Q: The target is L-threonylcarbamoyladenylate synthase from Archaea, with this sequence: MNGLPASAKGGAVFVYPTDTIYGLGCNASSEAAVKKIRRLKKRDKKPFSVIAPGKAWITKNCVVSKRAAAFIKNKLPGPYTVILPLKNKRCVAPSVTNGLETLGVRMPKHWFASVVAEAGVPFVTTSVNLSGGKPMTSLKDAERKVIEAADIVVYEGIKRGKPSKKIFFC

The starting antibody Fv is: VH: QVQLVQSGAEVKKPGSSVKVSCKASGYILLMYFTHWVRQAPGQGLEWMGIIDAAWDATYYNQRFKGRVTITADESTSTAYMELSSLRSEDTAVYYCARSSLSIGKLDYWGQGTLVTVSS VL: DIVMTQTPLSLSVTPGQPASISCRSSQSLLDNDGYTYLHWYLQKPGQSPQLLIYKVSNRASGVPDRFSGSGSGTDFTLKISRVEAEDVGVYYCMQSASAPYTFGQGTKLEIK

The two are predicted to dock like this:
Amino acid sequence: MNGLPASAKGGAVFVYPTDTIYGLGCNASSEAAVKKIRRLKKRDKKPFSVIAPGKAWITKNCVVSKRAAAFIKNKLPGPYTVILPLKNKRCVAPSVTNGLETLGVRMPKHWFASVVAEAGVPFVTTSVNLSGGKPMTSLKDAERKVIEAADIVVYEGIKRGKPSKKIFFC
Amino acid sequence: QVQLVQSGAEVKKPGSSVKVSCKASGYILLMYFTHWVRQAPGQGLEWMGIIDAAWDATYYNQRFKGRVTITADESTSTAYMELSSLRSEDTAVYYCARSSLSIGKLDYWGQGTLVTVSS
Amino acid sequence: DIVMTQTPLSLSVTPGQPASISCRSSQSLLDNDGYTYLHWYLQKPGQSPQLLIYKVSNRASGVPDRFSGSGSGTDFTLKISRVEAEDVGVYYCMQSASAPYTFGQGTKLEIK
Repeated sequence: MNGLPASAKGGAVFVYPTDTIYGLGCNASSEAAVKKIRRLKKRDKKPFSVIAPGKAWITKNCVVSKRAAAFIKNKLPGPYTVILPLKNKRCVAPSVTNGLETLGVRMPKHWFASVVAEAGVPFVTTSVNLSGGKPMTSLKDAERKVIEAADIVVYEGIKRGKPSKKIFFC
Repeated sequence: QVQLVQSGAEVKKPGSSVKVSCKASGYILLMYFTHWVRQAPGQGLEWMGIIDAAWDATYYNQRFKGRVTITADESTSTAYMELSSLRSEDTAVYYCARSSLSIGKLDYWGQGTLVTVSS
Repeated sequence: DIVMTQTPLSLSVTPGQPASISCRSSQSLLDNDGYTYLHWYLQKPGQSPQLLIYKVSNRASGVPDRFSGSGSGTDFTLKISRVEAEDVGVYYCMQSASAPYTFGQGTKLEIK
């Protein structure tokens, strides 16, 4: 596992485990890496979420209201995607947001979050399978094209969690 | 030219559900919030909920507690509101309305959809 | 929930005369970003609501300058400097500072 933070920082495309389901991701600051994921996902124009390298990164780069701050403090790490207005639009590569002014942010309760924290970069998190497909819970239900295109596949067995809950502070 | 066009009037029996559509044109649905607001006959405006179509994220007025579902389909540029377990007091005109992502002002409204709930 | 209270509930005005509508919120509408999230809408007879004023004092596109908004904190006012026949309808204030968003009860404006 010692080389994973360097690979993440360097823009490698990962299939990786989380506290819920398997994700597809890369360094969110690397437009080239993000575009590789965009090509794999085809015609998916919705924004990608990111795993934050830490809570400080969130408060530096996003607008965090009192309600959002309380949620981040008490509920992260956990199975949530927190949707926040961007304060720093350049904190992620342009293809992460596709011109939107909000960012979905995660901190999974999982050892992979430590890989992202050590890499010190935001990390794209999206479903392994193509748009409209079921979540990847095991290698049997993983989209073969995505597995073959990934630079690194980290597999730790069956994951039967539900996708993270999206939290909207309007 | 920004426009929101809603589905036609409906007559429903108590206990059933209704699903109202709101087709957006002249803008990209993912870039704005869509709200639903209703108005009972002779009454004021009541905010029902909001969707951020980019994230499929919703917030509902808890007065409707589990009876309202708001969805969006970017491919057809259409938002939907479904109200279940209908009661006679749900008889109202239902509006969709747009706001920017940062302000919550309702700058464009649909024409309204009359839903009548009668036994 | 933030309660919005409008006064008066109805108003009958001779054309050319001024009109003033008050809106009070049960708590401050000032957000952490320094903006106050209070808006005004007009619903003309048989029509959908239309935006008049947003964030207290900003006129929406196409709204005549005889309409103005003012106020701060919890107390807000919509003024019409000279009422015209096309101004008839029901006026609503609305807050978007905290969900659920809420409207005042409405003020019906009639021509006398």

A: All structures and binding effects here are predictions from computer-generated interfaces, not measurements.

Q: Numbering sequentially along each chain, what does VH Asp52Asn do in CDR-H2?

A: It is predicted to be helpful, and this mutant becomes the parent sequence. Asp52 lies against the target's Phe168, whereas Asn52 only grazes its Ile83. VH Leu30 gains contact with target Lys45, Lys46 and Leu100, while VH Ala53 loses a backbone hydrogen bond to that Lys46. A neutral amide may be easier to accommodate than a charge beside this hydrophobic patch.

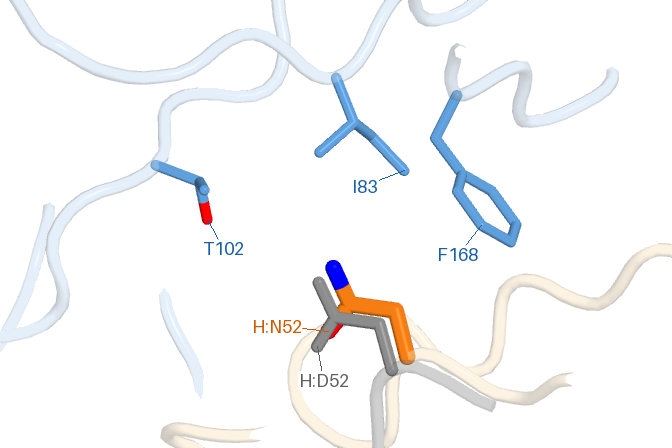
VH Asp52Asn, with the old side chain gray, the new one orange, and target Ile83, Thr102 and Phe168 blue. In every panel, a dashed line is a polar contact in that particular model; the text follows the consensus of the predictions, so the two can differ.

Q: What about VH Leu30Glu in CDR-H1 together with VL Tyr101Leu in CDR-L3?

A: Predicted binding is weaker, so neither edit is kept. Leu30 rests against target Lys45, Lys46 and Leu100, but glutamate merely brushes Leu100, despite the nearby positive charges. VL Tyr101 touches target Cys170, and leucine finds no lasting partner. Both sites lose packing, and either could be responsible.

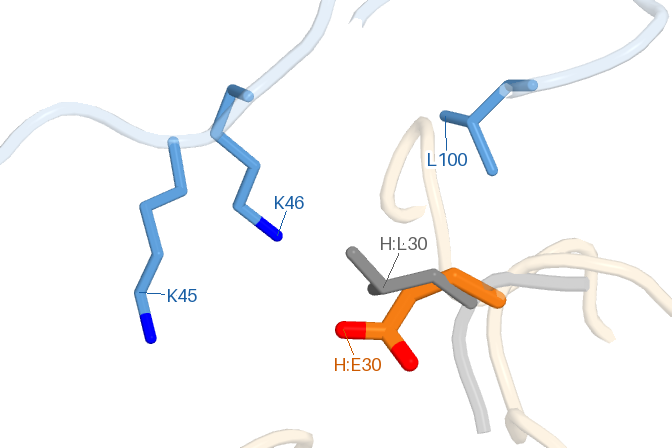
VH Leu30Glu beside target Lys45, Lys46 and Leu100.

Q: How do VH Ala57Gly and Tyr59Phe fare together in CDR-H2?

A: This mutant is far less likely to bind, by the model, and is set aside. In the parent sequence both residues contact target Phe168, and Tyr59 also reaches target Cys170. The mutant cannot be placed reliably, so its contacts are unknown. Glycine removes a methyl group and may loosen the loop, while phenylalanine removes a hydroxyl, but their effects cannot be separated.

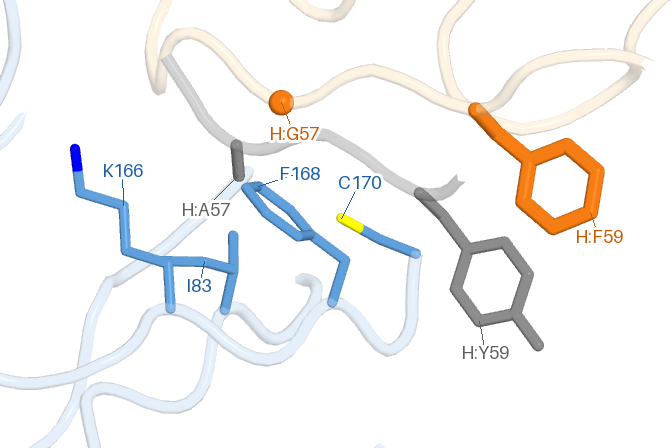
VH Ala57Gly and Tyr59Phe with target Ile83, Lys166, Phe168 and Cys170.

Q: And VH Ile50Gly, in the same CDR?

A: The modelled interface deteriorates sharply, so Ile50 stays. Isoleucine presses against target Phe168, while glycine holds no stable contact. The antibody shifts: VH Trp55 and Leu101 now meet Phe168, but Trp55 loses target Phe48 and Ser49. These new contacts apparently cannot replace the branched hydrocarbon beside the aromatic ring.

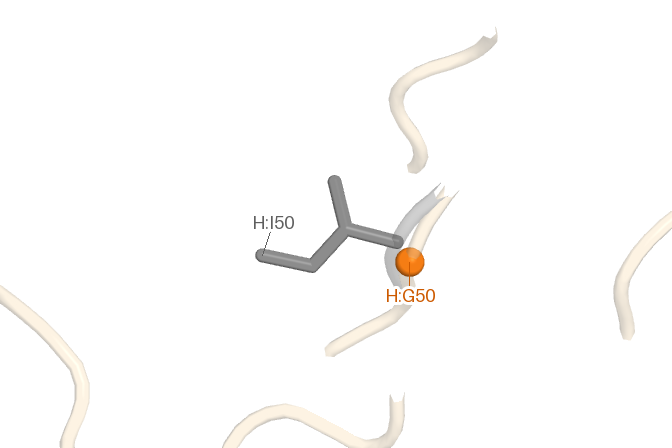
VH Ile50Gly, with the earlier binder superimposed on the mutant's pose.

Q: What happens with VH Asp56Gln, also in CDR-H2?

A: It is expected to hurt badly and is dropped. Asp56 forms a salt bridge with target Lys46, and the glutamine mutant has no dependable modelled position. Glutamine is longer and uncharged, so losing the charge pair is a plausible cause.

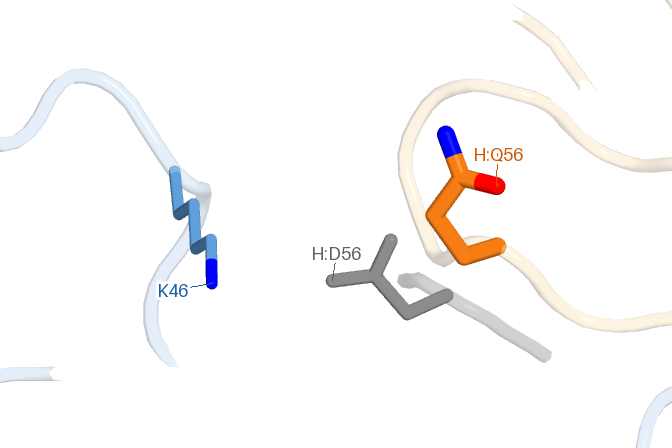
VH Asp56Gln with target Lys46.

Q: What does the nearby VH Ala54Trp do?

A: Predicted binding is much weaker, and alanine is retained. Its methyl group sits against Pro47 in a target loop. No trustworthy complex emerges with tryptophan, whose large indole probably does not fit that space.

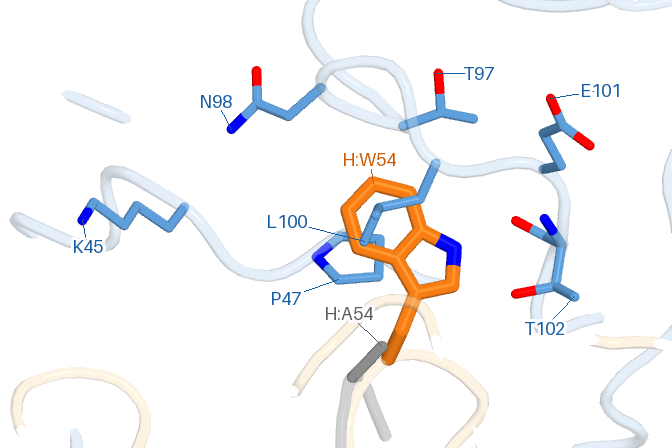
VH Ala54Trp overlaid on the parent sequence's pose, near target Pro47, Leu100 and Thr102.

Q: Suppose VH Asn52Gly is combined with VH Ala57Ser?

A: The pair is predicted to be very harmful, leaving the parent sequence unchanged. Asn52 only skims target Ile83, and Ala57 leans on target Phe168. The mutant's placement is too uncertain to assign contacts. Glycine might make CDR-H2 too flexible, or serine's hydroxyl might suit the aromatic surface poorly.

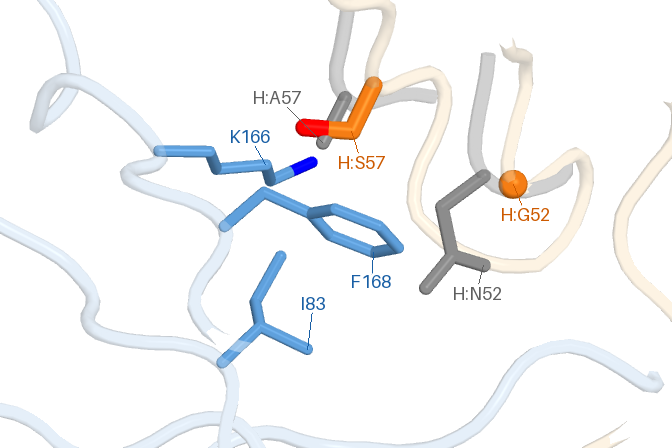
VH Asn52Gly and Ala57Ser with target Ile83, Lys166 and Phe168.

Q: How about VH Trp55Val in that loop?

A: By the model, binding becomes far less likely, so Trp55 remains. It nestles among target Pro47, Phe48, Ser49, Ile83, Leu103 and Gly104, with a hydrogen bond to Thr102 and a backbone hydrogen bond to Lys166. The valine mutant yields no convincing arrangement. Valine is presumably too small to fill this site, and its side chain cannot donate a hydrogen bond.

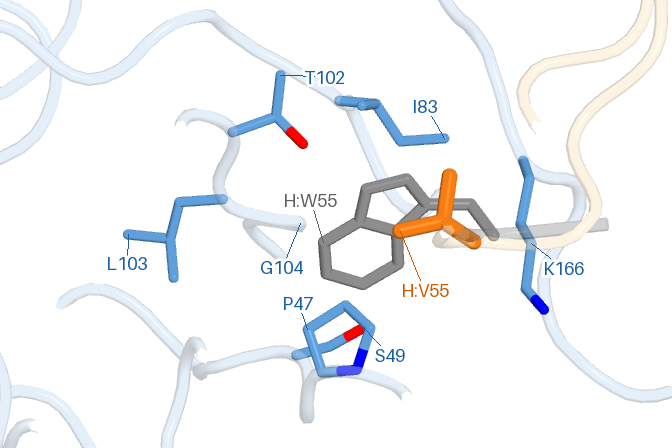
VH Trp55Val overlaid on the parent sequence's pose, among target Pro47, Ile83, Thr102 and Lys166.

Q: What does VL Asn32Thr do in CDR-L1?

A: It is predicted to be harmless but brings no gain, and Asn32 stays. Both residues lie against target Lys66, suggesting that either small polar side chain serves here. VH Tyr59 loses its contact with target Phe168 at no evident cost.

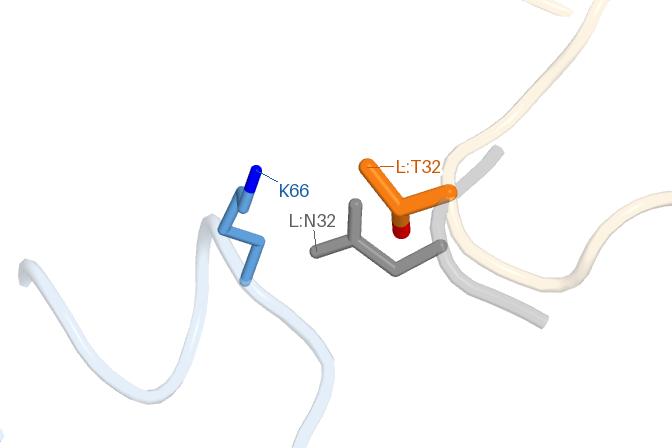
VL Asn32Thr beside target Lys66.

Q: And its neighbour, VL Asp31Leu?

A: The modelled interface improves, and Leu31 joins the parent sequence. Aspartate has no consistent target contact, whereas leucine reaches target Val63, a reasonable hydrophobic match. The antibody also repositions. VH Phe33, Asn52 and Ala54 gain contacts with target Thr102, Phe168 and Leu100, respectively, while VH Leu30 leaves target Lys45, Lys46 and Leu100. The benefit may come partly from this wider rearrangement.

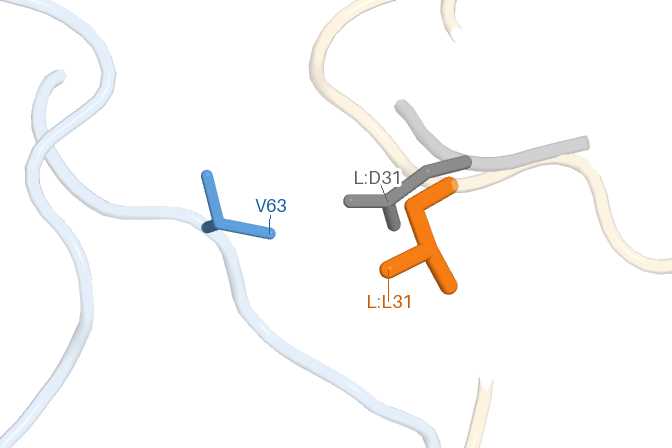
VL Asp31Leu near target Val63, with the earlier binder superimposed on the mutant's pose.

Q: Back in CDR-H2, what about VH Asn52Phe?

A: This edit is expected to hurt considerably and is not adopted. Asn52 now contacts target Phe168, but phenylalanine settles against target Leu100 and Thr102 instead. VH Ala54, Tyr59 and Ile103 lose target Leu100, Cys170 and Pro85, respectively. Other contacts appear, including the salt bridge from VH Asp56 to target Lys46, so the contacts give no simple explanation. The ring may be too bulky here.

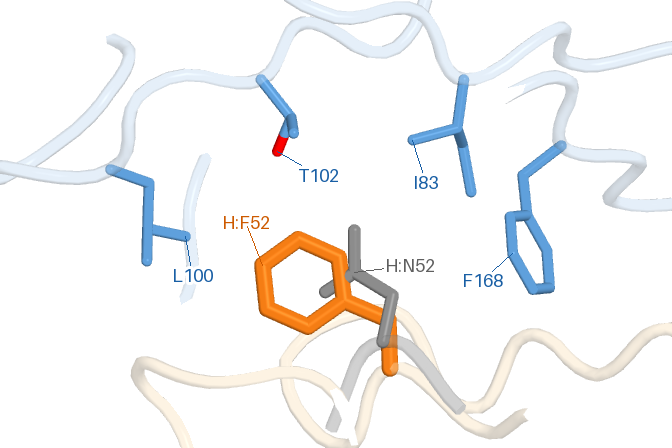
VH Asn52Phe with target Ile83, Leu100, Thr102 and Phe168.

Q: How does VH Leu101Val fare in CDR-H3?

A: Predicted binding is about the same, and the parent sequence stands. Either side chain rests on target Glu101, so leucine's extra carbon seems unimportant. Meanwhile, VL Leu31 trades target Val63 for Ser65.

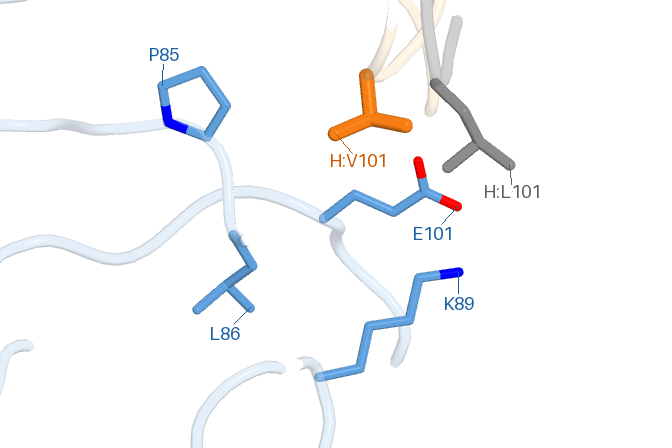
VH Leu101Val near target Pro85, Leu86, Lys89 and Glu101.

Q: What follows from VL Asp33Gly in CDR-L1?

A: The modelled interface deteriorates greatly, so Asp33 is kept. It lies against target Val63 and Lys87, while glycine hardly reaches Lys87. VL Ala99 also loses its main-chain hydrogen bond with target Cys170. Lost packing and a more flexible loop could both contribute.

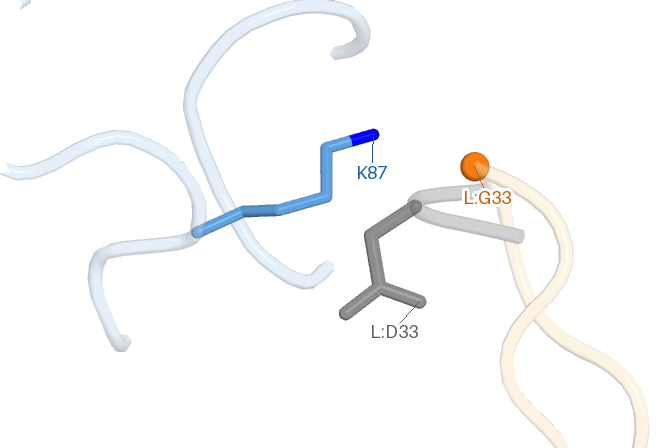
VL Asp33Gly near target Lys87, with the earlier binder superimposed on the mutant's pose.

Q: What about VH Asn52Ser with VL Ala99Gln in CDR-L3?

A: Together they are expected to help, and both enter the parent sequence. Ser52 preserves the contact with target Phe168. Ala99 touches target Cys170 and makes backbone hydrogen bonds with it and Arg67, whereas Gln99 uses its side chain to bond to Arg67 and the Cys170 backbone.

VL Tyr101 swaps packing for a hydrogen bond to that same backbone, VH Phe33 replaces VH Tyr59 against Cys170, and VH Asp56 regains its salt bridge. These polar links may explain the gain, but neither edit can be credited alone.

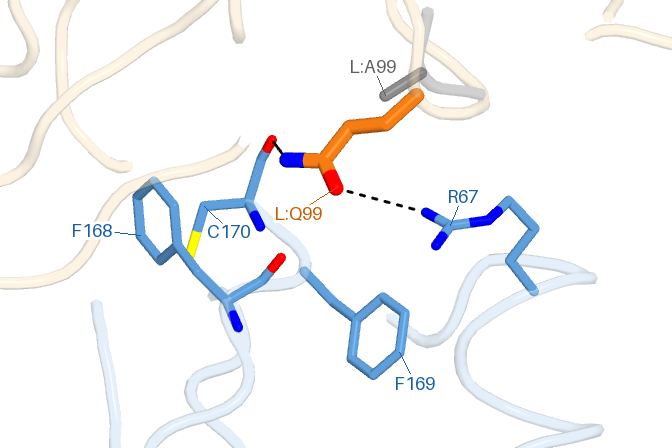
VL Ala99Gln with target Arg67, Phe168, Phe169 and Cys170.

Q: And VH Leu101Val paired with VL Ser98Asp in CDR-L3?

A: Predicted binding is stronger, and both edits are carried forward. Val101 touches target Glu101 as leucine does. Ser98 scarcely meets target Arg67, but Asp98 lies along target Ser65, Lys66 and Arg67, hydrogen bonding to Ser65 and the Arg67 backbone. VL Asp1 gains a salt bridge with Arg67, while VH Tyr59 loses contact with it. Since the valine edit alone makes little difference in the previous parent sequence, Asp98 is the likelier contributor, its carboxylate plausibly suiting this basic stretch.

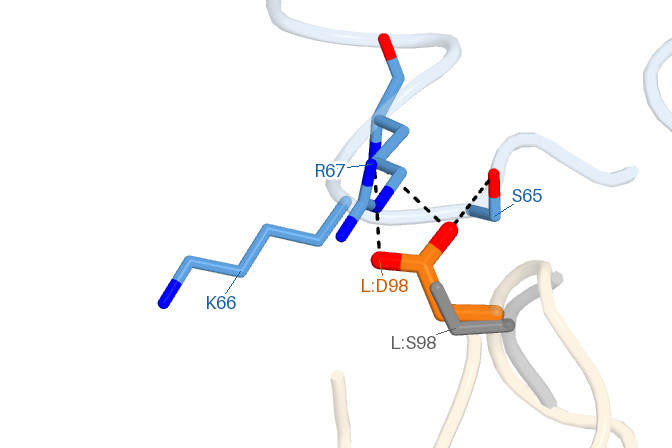
VL Ser98Asp with target Ser65, Lys66 and Arg67.

Q: Which design comes out best overall?

A: That last mutant, which by the model is far more likely to bind than the starting design. It carries VH Asp52Ser and Leu101Val, plus VL Asp31Leu, Ser98Asp and Ala99Gln.

Its sequence is: VH: QVQLVQSGAEVKKPGSSVKVSCKASGYILLMYFTHWVRQAPGQGLEWMGIISAAWDATYYNQRFKGRVTITADESTSTAYMELSSLRSEDTAVYYCARSSVSIGKLDYWGQGTLVTVSS VL: DIVMTQTPLSLSVTPGQPASISCRSSQSLLLNDGYTYLHWYLQKPGQSPQLLIYKVSNRASGVPDRFSGSGSGTDFTLKISRVEAEDVGVYYCMQSADQPYTFGQGTKLEIK

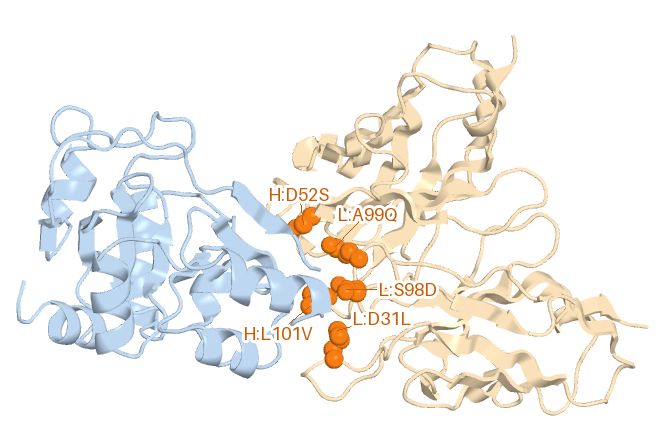
The whole final complex, with the target pale blue, the binder pale orange, and side chains that differ from the start as orange spheres.

Q: What does this target want from a binder?

A: The predictions favor a CDR-H2 anchor built around the large aromatic VH Trp55, seated among target Pro47, Ile83, Leu103 and Gly104. Around it they favor hydrophobic VH Ile50 against target Phe168, a small alanine at VH 54, and a compact, neutral polar residue at VH 52. VH Ala57 also meets Phe168, though it is only changed in paired edits. Aspartate is preferred to glutamine at VH 56, even though its salt bridge is absent from the final model.

In VL, they favor hydrophobic Leu31 on target Val63, Asp33 beside target Lys87, and hydrogen-bonding side chains in CDR-L3: Asp98 along target Ser65 to Arg67 and, less certainly, Gln99 at the backbone of target Phe168 and Cys170. They argue against shrinking VH Trp55, putting bulky rings at VH 52 or 54, and cutting VH Ile50 or VL Asp33 down to glycine.